# Editing a minibinder against a DUF4124 protein

A phenylalanine on a β-strand marks this site on the DUF4124 domain-containing protein from Methylococcales, offering an aromatic surface alongside positively charged and polar residues.

Target: MKYLALILIMLSSTVMAEEIYFCSDNSANGFKKKQGRYKATAFNPKKFGMKLLDDGHIVINSPSMDSAGLYSCIKPVRFTPQTLSYDISTRWKSCASSNGYLFNFNSNNGRYVFAKGYGYVFSDNDGDSVAIRIGICTIN

Starting binder, 65 residues: SEVQKKIDEALELLKDDDSEEAVDMRKTLRKAKRGELSEEQTDTALSIAKDIAKGKFSFGGDNDN

Predicted starting complex, target first:
């Protein structure tokens, strides 16, 4: 009896554990340096995993790419000039990696914007790029 | 329905796959079968499930930008 109650409590906690979300780009566009100039470029859409951590931060699973790793997330604050008030978003997060990637994610509909914003600013080599991706993650 | 058939086919493709990707995808597909995912999310799951079955999906994948 006592151990059955403890087991049920543990099982309930396990059901609430984090899971990998499956994400796929619908479109990927940006700028790539070609022949000395940054030109508008379409990129190949990518598929990746995303893990929502208990503290509300995320991990992007992309082990061979610098977009992989921990993204620190906040709920965006929107200022409403008509009422001089601030609203904190309850539906989506604004997330950033330490190396300049942005991942804005809406947990209700699974939609995201995934941006590489550190190119151009920190590099001038041919093949350098900045990109914005939009797509859908499954929500478990 | 046609969507339910596609979900069942994806589950069959992954039934013996014990990779972490496949285990998690079967959970996601069962949610889709119960109607707990949107149409866009279901389509995303079905697309990725096919890639898992072909060995073309890893968590994170390659990024070419």
């Amino acid at each position: 009896m006592k151990y059955l109650a403890l087991i049920l409590i543990m099982l309930s906690s396990t059901v609430m554990a984090e899971e990998i979300y499956f994400c796929s780009d619908n479109s990927a566009n940006g700028f790539k340096k070609k022949q000395g100039r940054y030109k508008a470029t379409a990129f190949n859409p990518k598929k990746f995993g995303m893990k929502l951590l208990d503290d509300g931060h995320i991990v992007i699973n992309s082990p061979s790419m610098d977009s992989a790793g921990l993204y620190s997330c906040i709920k965006p604050v929107r200022f409403t000039p008509q009422t001089l008030s601030y609203d904190i978003s309850t539906r989506w997060k604004s997330c950033a990696s330490s190396n300049g990637y942005l991942f804005n994610f809406n947990s209700n509909n699974g939609r995201y914007v995934f941006a590489k914003g550190y190119g151009y600013v920190f590099s001038d080599n041919d093949g350098d790029s900045v990109a914005i991706r939009i797509g859908i993650c499954t929500i478990n | 329905s046609e969507v339910q058939k596609k979900i069942d086919e994806a589950l069959e493709l992954l039934k013996d796959d014990d990779s972490e990707e496949a285990v998690d995808m079967r959970k996601t597909l069962r949610k889709a079968k119960r109607g707990e995912l949107s149409e866009e999310q279901t389509d995303t799951a079905l697309s990725i499930a096919k890639d898992i079955a072909k060995g073309k999906f890893s968590f994170g994948g390659d990024n070419d930008n």

At the start, the binder's second and third helices and a trailing loop gather around target Phe22. All structures and binding effects here come from computation, not from experiment. Each round edits the current lead, meaning the best binder so far.

## Round 1: Asp62Asn

What happens when this binder loop residue loses its charge?

Prediction: Asp62Asn leaves predicted affinity about level. The aspartate only grazes target Lys46 and Ser64, and the asparagine makes no lasting contact, so little seems to be at stake. The starting design remains the current lead.

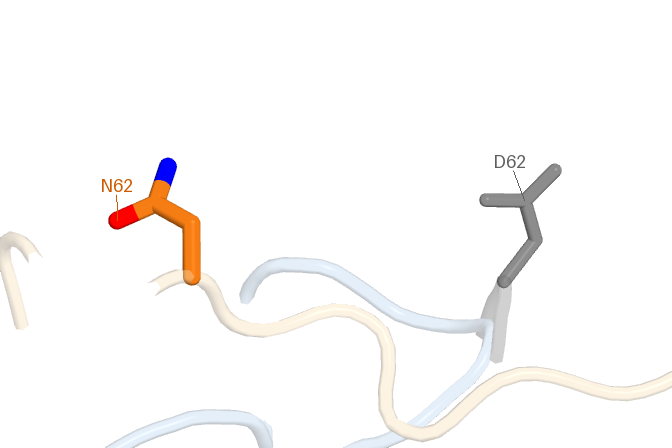
Asp62Asn, old side chain gray and new orange; target residues, blue in other close-ups, are too distant to appear. Dashes in these pictures mark polar contacts in a single prediction; some don't hold up in repeat predictions, and the text doesn't count them.

## Round 2: Asp51Gly

How does glycine fare here in helix 3?

Prediction: Asp51Gly is strongly disfavored by the calculation. Binder Asp51 rests against target Lys47 and forms a salt bridge with it, whereas the variant cannot be placed reliably. Glycine removes that charge pair and may also loosen the helix.

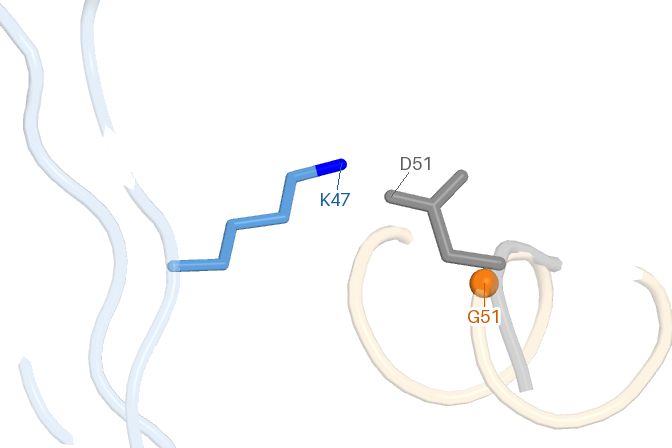
Asp51Gly laid onto the earlier pose, beside target Lys47.

## Round 3: Phe57Tyr + Gly60Pro

What do a hydroxyl and a proline do to the loop?

Prediction: The predicted effect of the pair is negative. Binder Phe57 lies against target Phe22, Lys47 and Phe48, while Gly60 skims target Asn61. The variant's placement is uncertain, and either the more polar ring or the restricted backbone could be responsible.

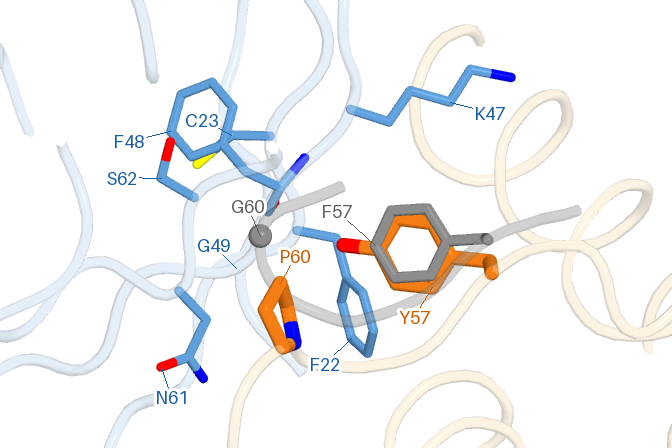
Phe57Tyr + Gly60Pro near target Phe22, Lys47, Phe48 and Asn61.

## Round 4: Gln41Met + Ser47Asp

What if helix 3 takes a methionine and an aspartate?

Prediction: Predicted affinity rises sharply, and Gln41Met + Ser47Asp becomes the current lead. Binder Gln41 touches target Thr138; methionine also reaches target Asn109 and Gly110 and makes a backbone hydrogen bond to Thr138. At binder position 47, a hydrogen bond to target Lys47 becomes a salt bridge.

Helix 2 gains contacts too: binder Asp24 and Lys27 engage target Asn140, and binder Thr28 hydrogen-bonds to the backbone of target Ile139. Broader packing and charge pairing may both help, but their shares cannot be separated.

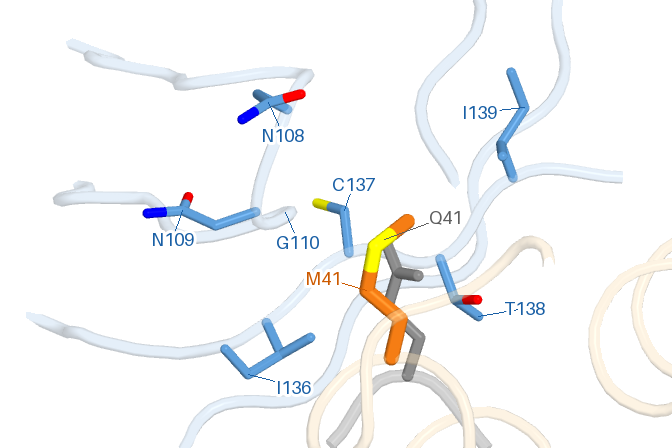
Gln41Met near target Asn109, Gly110 and Thr138.

## Round 5: Met25Trp + Asp51Glu

How does the interface respond to larger side chains on helices 2 and 3?

Prediction: The calculation strongly disfavors the pair, and the binder adopts a different pose. Binder Met25 touches target Phe22; tryptophan adds target Ile20, Gly49 and a hydrogen bond to Asn61. Binder position 51, however, trades its salt bridge with target Lys47 for contact with target Pro63. Extra contacts at one position need not improve the whole.

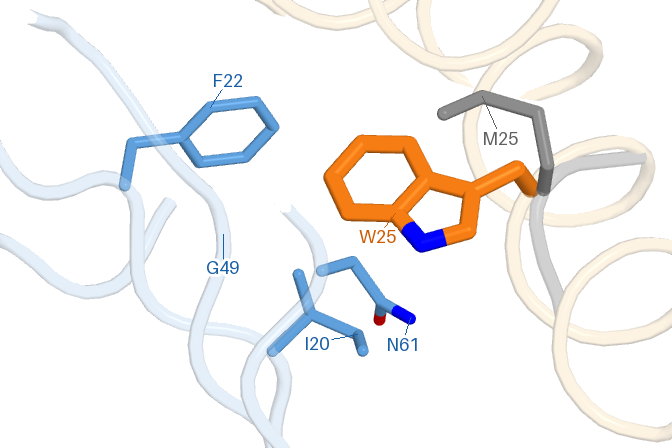
Met25Trp in the new pose, with target Ile20, Phe22, Gly49 and Asn61.

## Round 6: Phe59Lys

What follows from swapping a loop aromatic for lysine?

Prediction: With Phe59Lys, predicted affinity falls steeply. Binder Phe59 covers target Ile20, Phe22 and Gly49, with a backbone hydrogen bond to target Asn61. Lysine yields no dependable pose, probably because a flexible, charged chain suits this nonpolar patch poorly.

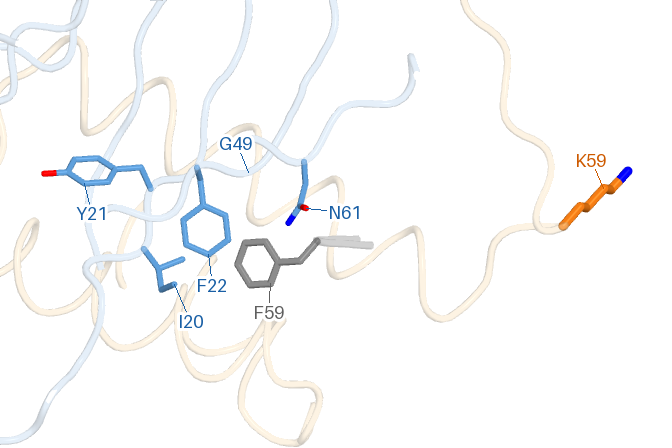
Phe59Lys on the earlier pose, near target Ile20, Phe22, Gly49 and Asn61.

## Round 7: Ala45Val + Asp47Glu

What if two helix 3 residues grow a little?

Prediction: Together they have a large negative predicted effect. Binder Ala45 hardly reaches target Thr138, and binder Asp47 pairs with target Lys47; the variant has no clear placement. Branched valine may strain the helix, or glutamate may misplace the charge.

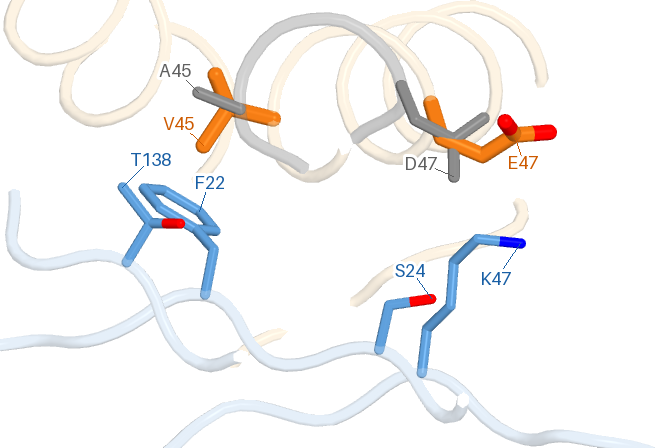
Ala45Val + Asp47Glu with target Phe22, Ser24, Lys47 and Thr138.

## Round 8: Leu37Met + Met41Asn

How do a loop methionine and a helix asparagine fare?

Prediction: This combination is heavily disfavored by the calculation, and its pose is unresolved. Binder Leu37 only brushes target Thr138 and Ile139. Short, polar asparagine may fail to reproduce Met41's packing against target Asn109, Gly110 and Thr138, though neither edit is tested alone.

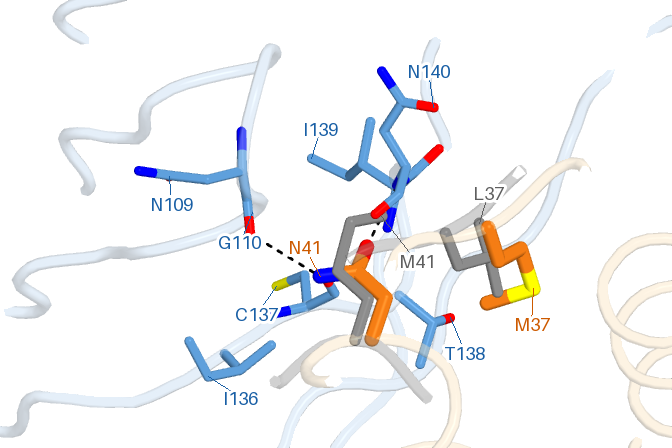
Leu37Met + Met41Asn near target Asn109, Gly110, Thr138 and Ile139.

## Round 9: Leu37Val + Ala45Lys

What happens when two residues at the interface's edge change?

Prediction: Predicted affinity falls far with this pair. Both original residues make only glancing contact around target Thr138, yet the variant cannot be positioned with confidence. The contacts do not explain the loss.

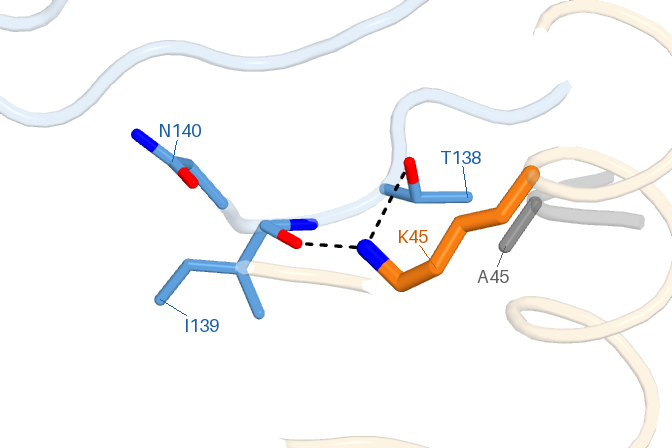
Ala45Lys beside target Thr138, Ile139 and Asn140.

## Round 10: Phe57Ala

What does trimming this loop residue to a methyl group do?

Prediction: The predicted effect of Phe57Ala is strongly negative. Without the ring that meets target Phe22, Lys47 and Phe48, no reliable pose emerges. This single edit suggests that binder Phe57 anchors the loop.

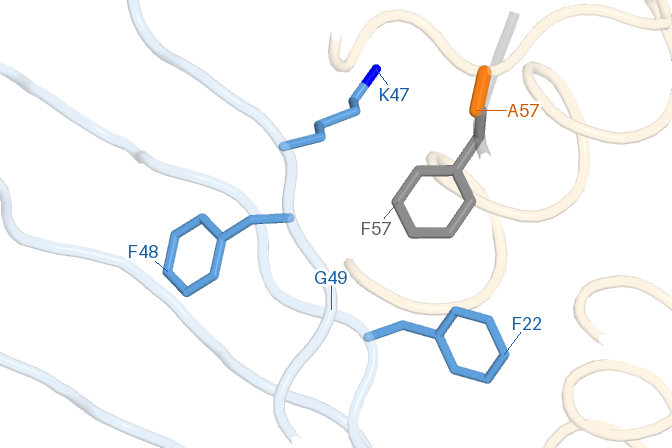
Phe57Ala on the earlier pose, with target Phe22, Lys47, Phe48 and Gly49.

## Round 11: Met41Phe + Asp64Glu

What about a ring in helix 3 and a longer acid in the tail?

Prediction: The calculation disfavors these edits by a wide margin and leaves the pose uncertain. Binder Asp64 has no stable target partner, so a rigid ring fitting poorly by target Asn109, Gly110 and Thr138 is the likelier cause, though unproven.

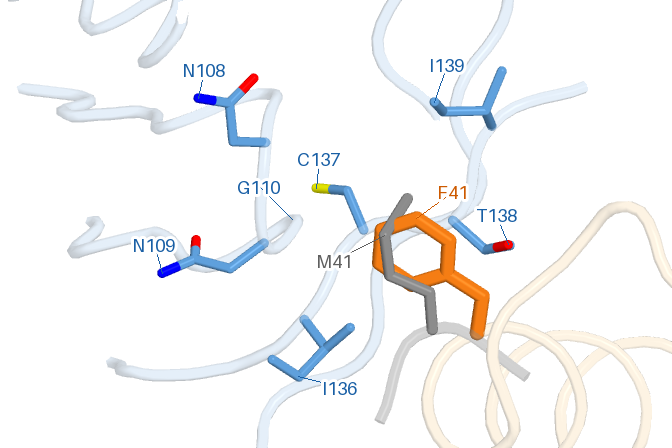
Met41Phe near target Asn109, Gly110 and Thr138.

## Round 12: Met41Leu

How does leucine compare with methionine?

Prediction: Met41Leu makes predicted affinity fall sharply. Leucine touches target Ile136 and Thr138 but misses Asn109, Gly110 and the backbone hydrogen bond. Helix 2 loses links to target Ile139 and Asn140, although binder Glu20 gains contact with target Ile20 and Lys51. Methionine's unbranched reach seems to matter beyond hydrophobicity alone.

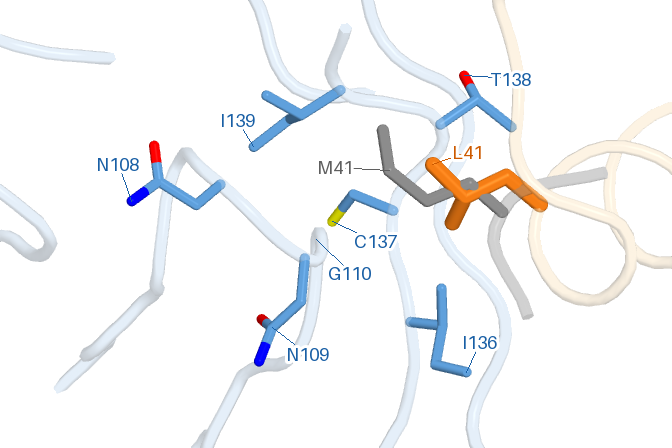
Met41Leu with target Asn109, Gly110, Ile136 and Thr138.

## Round 13: Asp24Asn + Phe59Asp

What if helix 2 loses an acid and the loop gains one?

Prediction: The exchange has a negative predicted effect. Binder Asn24 keeps aspartate's contact with target Phe22 and hydrogen bond to target Asn140, but binder Asp59 lets go of the nonpolar patch. New salt bridges from binder Asp64 to target Lys46 and Arg133 apparently cannot compensate.

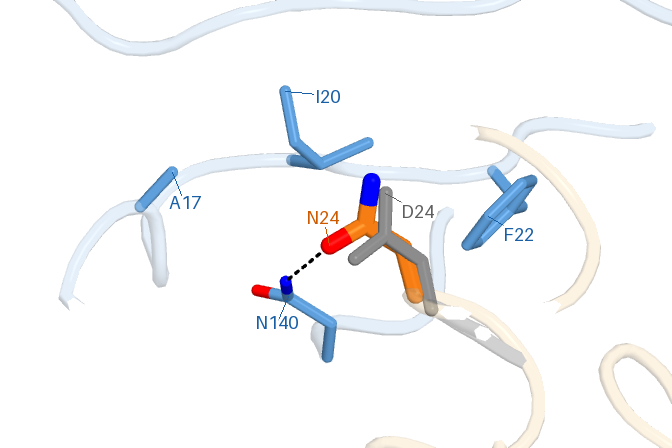
Asp24Asn near target Ile20, Phe22 and Asn140.

## Round 14: Asp64Ile

What does a nonpolar residue do in the tail?

Prediction: Asp64Ile is favored by the calculation and joins the current lead. Where aspartate has no steady partner, isoleucine leans on target Lys46, plausibly along its hydrocarbon stem. Binder Asp62 now forms a salt bridge with that lysine, and binder Asn63 hydrogen-bonds to the backbone of target Lys47, suggesting that the tail settles into place.

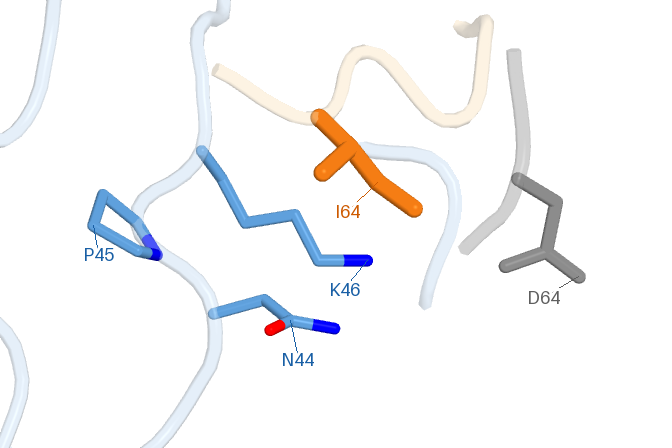
Asp64Ile in the new pose, beside target Asn44, Pro45 and Lys46.

## Round 15: Ala45Gly + Ile64Glu

How do a helix glycine and a tail glutamate fare?

Prediction: Predicted affinity falls with these two edits. Gly45, like alanine, scarcely meets target Thr138, while Glu64 only grazes target Asn44 and Lys46. Binder Asp62 loses its salt bridge, Asn63 its backbone pairing and Thr44 its contact with target Thr138. Weaker tail packing or a more flexible helix could contribute.

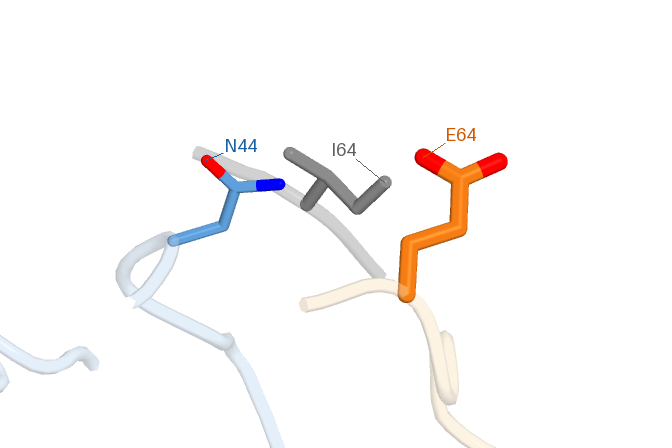
Ile64Glu in the new pose, near target Asn44.

## Round 16: Phe59Tyr

What difference does one hydroxyl make here?

Prediction: Phe59Tyr is disfavored by the calculation. Tyrosine retains target Ile20 and Phe22 and makes a backbone hydrogen bond to target Asn61, but leaves Gly49. The same binder Thr44, Asp62 and Asn63 contacts disappear as in round 15, perhaps because accommodating the hydroxyl shifts the loop.

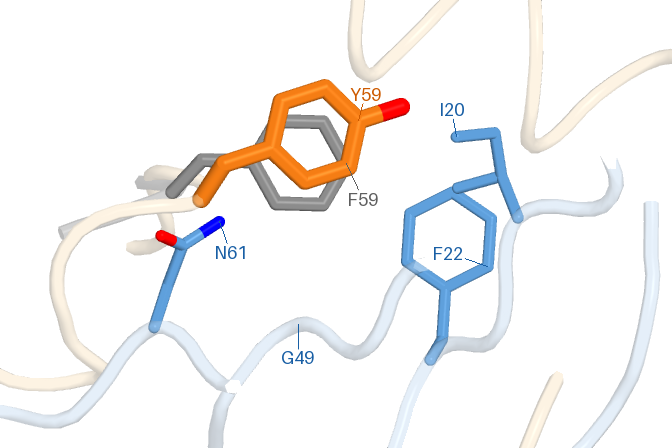
Phe59Tyr with target Ile20, Phe22, Gly49 and Asn61.

## Round 17: Lys27Tyr

What if a helix 2 lysine becomes aromatic?

Prediction: For Lys27Tyr, the predicted effect is large and negative. Both side chains rest on target Asn140, and binder Asp24 gains packing there, but those Thr44, Asp62 and Asn63 contacts vanish again. Nothing local accounts for so large a change.

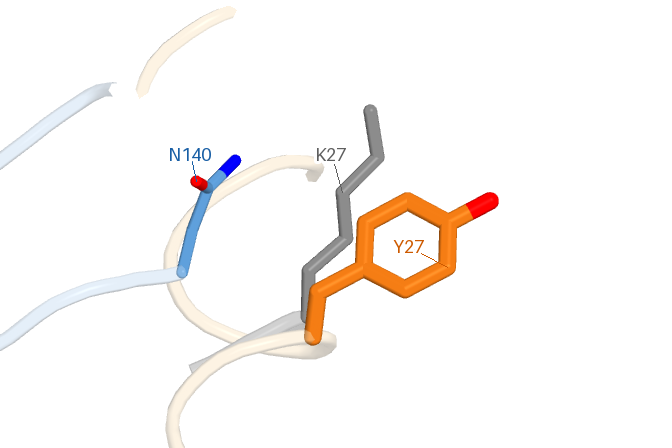
Lys27Tyr beside target Asn140.

## Gln41Met + Ser47Asp + Asp64Ile

The best design carries these edits from rounds 4 and 14. Its modelled interface is confident, and its predicted affinity is far above that of the start.

Final binder: SEVQKKIDEALELLKDDDSEEAVDMRKTLRKAKRGELSEEMTDTALDIAKDIAKGKFSFGGDNIN

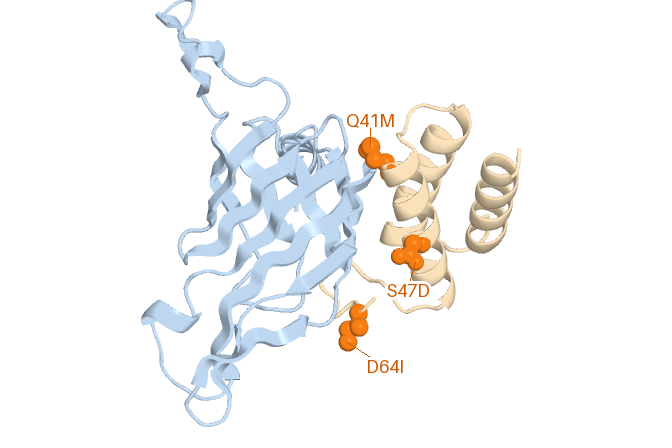
The final complex, target pale blue and binder pale orange, with the changed side chains as orange spheres.

## What this target wants

The predictions favor nonpolar cover for target Phe22, supplied by binder Phe57 and Phe59 alongside Met25 and Ile48. They favor short acids at binder positions 47 and 51 facing target Lys47, and flexible methionine at 41 reaching target Asn109, Gly110 and Thr138. In the binder's tail, nonpolar Ile64 and acidic Asp62 share target Lys46. Binder Glu40 pairs with target Arg111, though no edit tests it.

The calculations argue against shrinking Phe57, making position 59 polar or charged, and placing leucine at 41, glycine at 51 or tyrosine at 27. Edits to binder Leu37 and Ala45 are disfavored too, but are seen only in combinations, so keeping those residues is a precaution.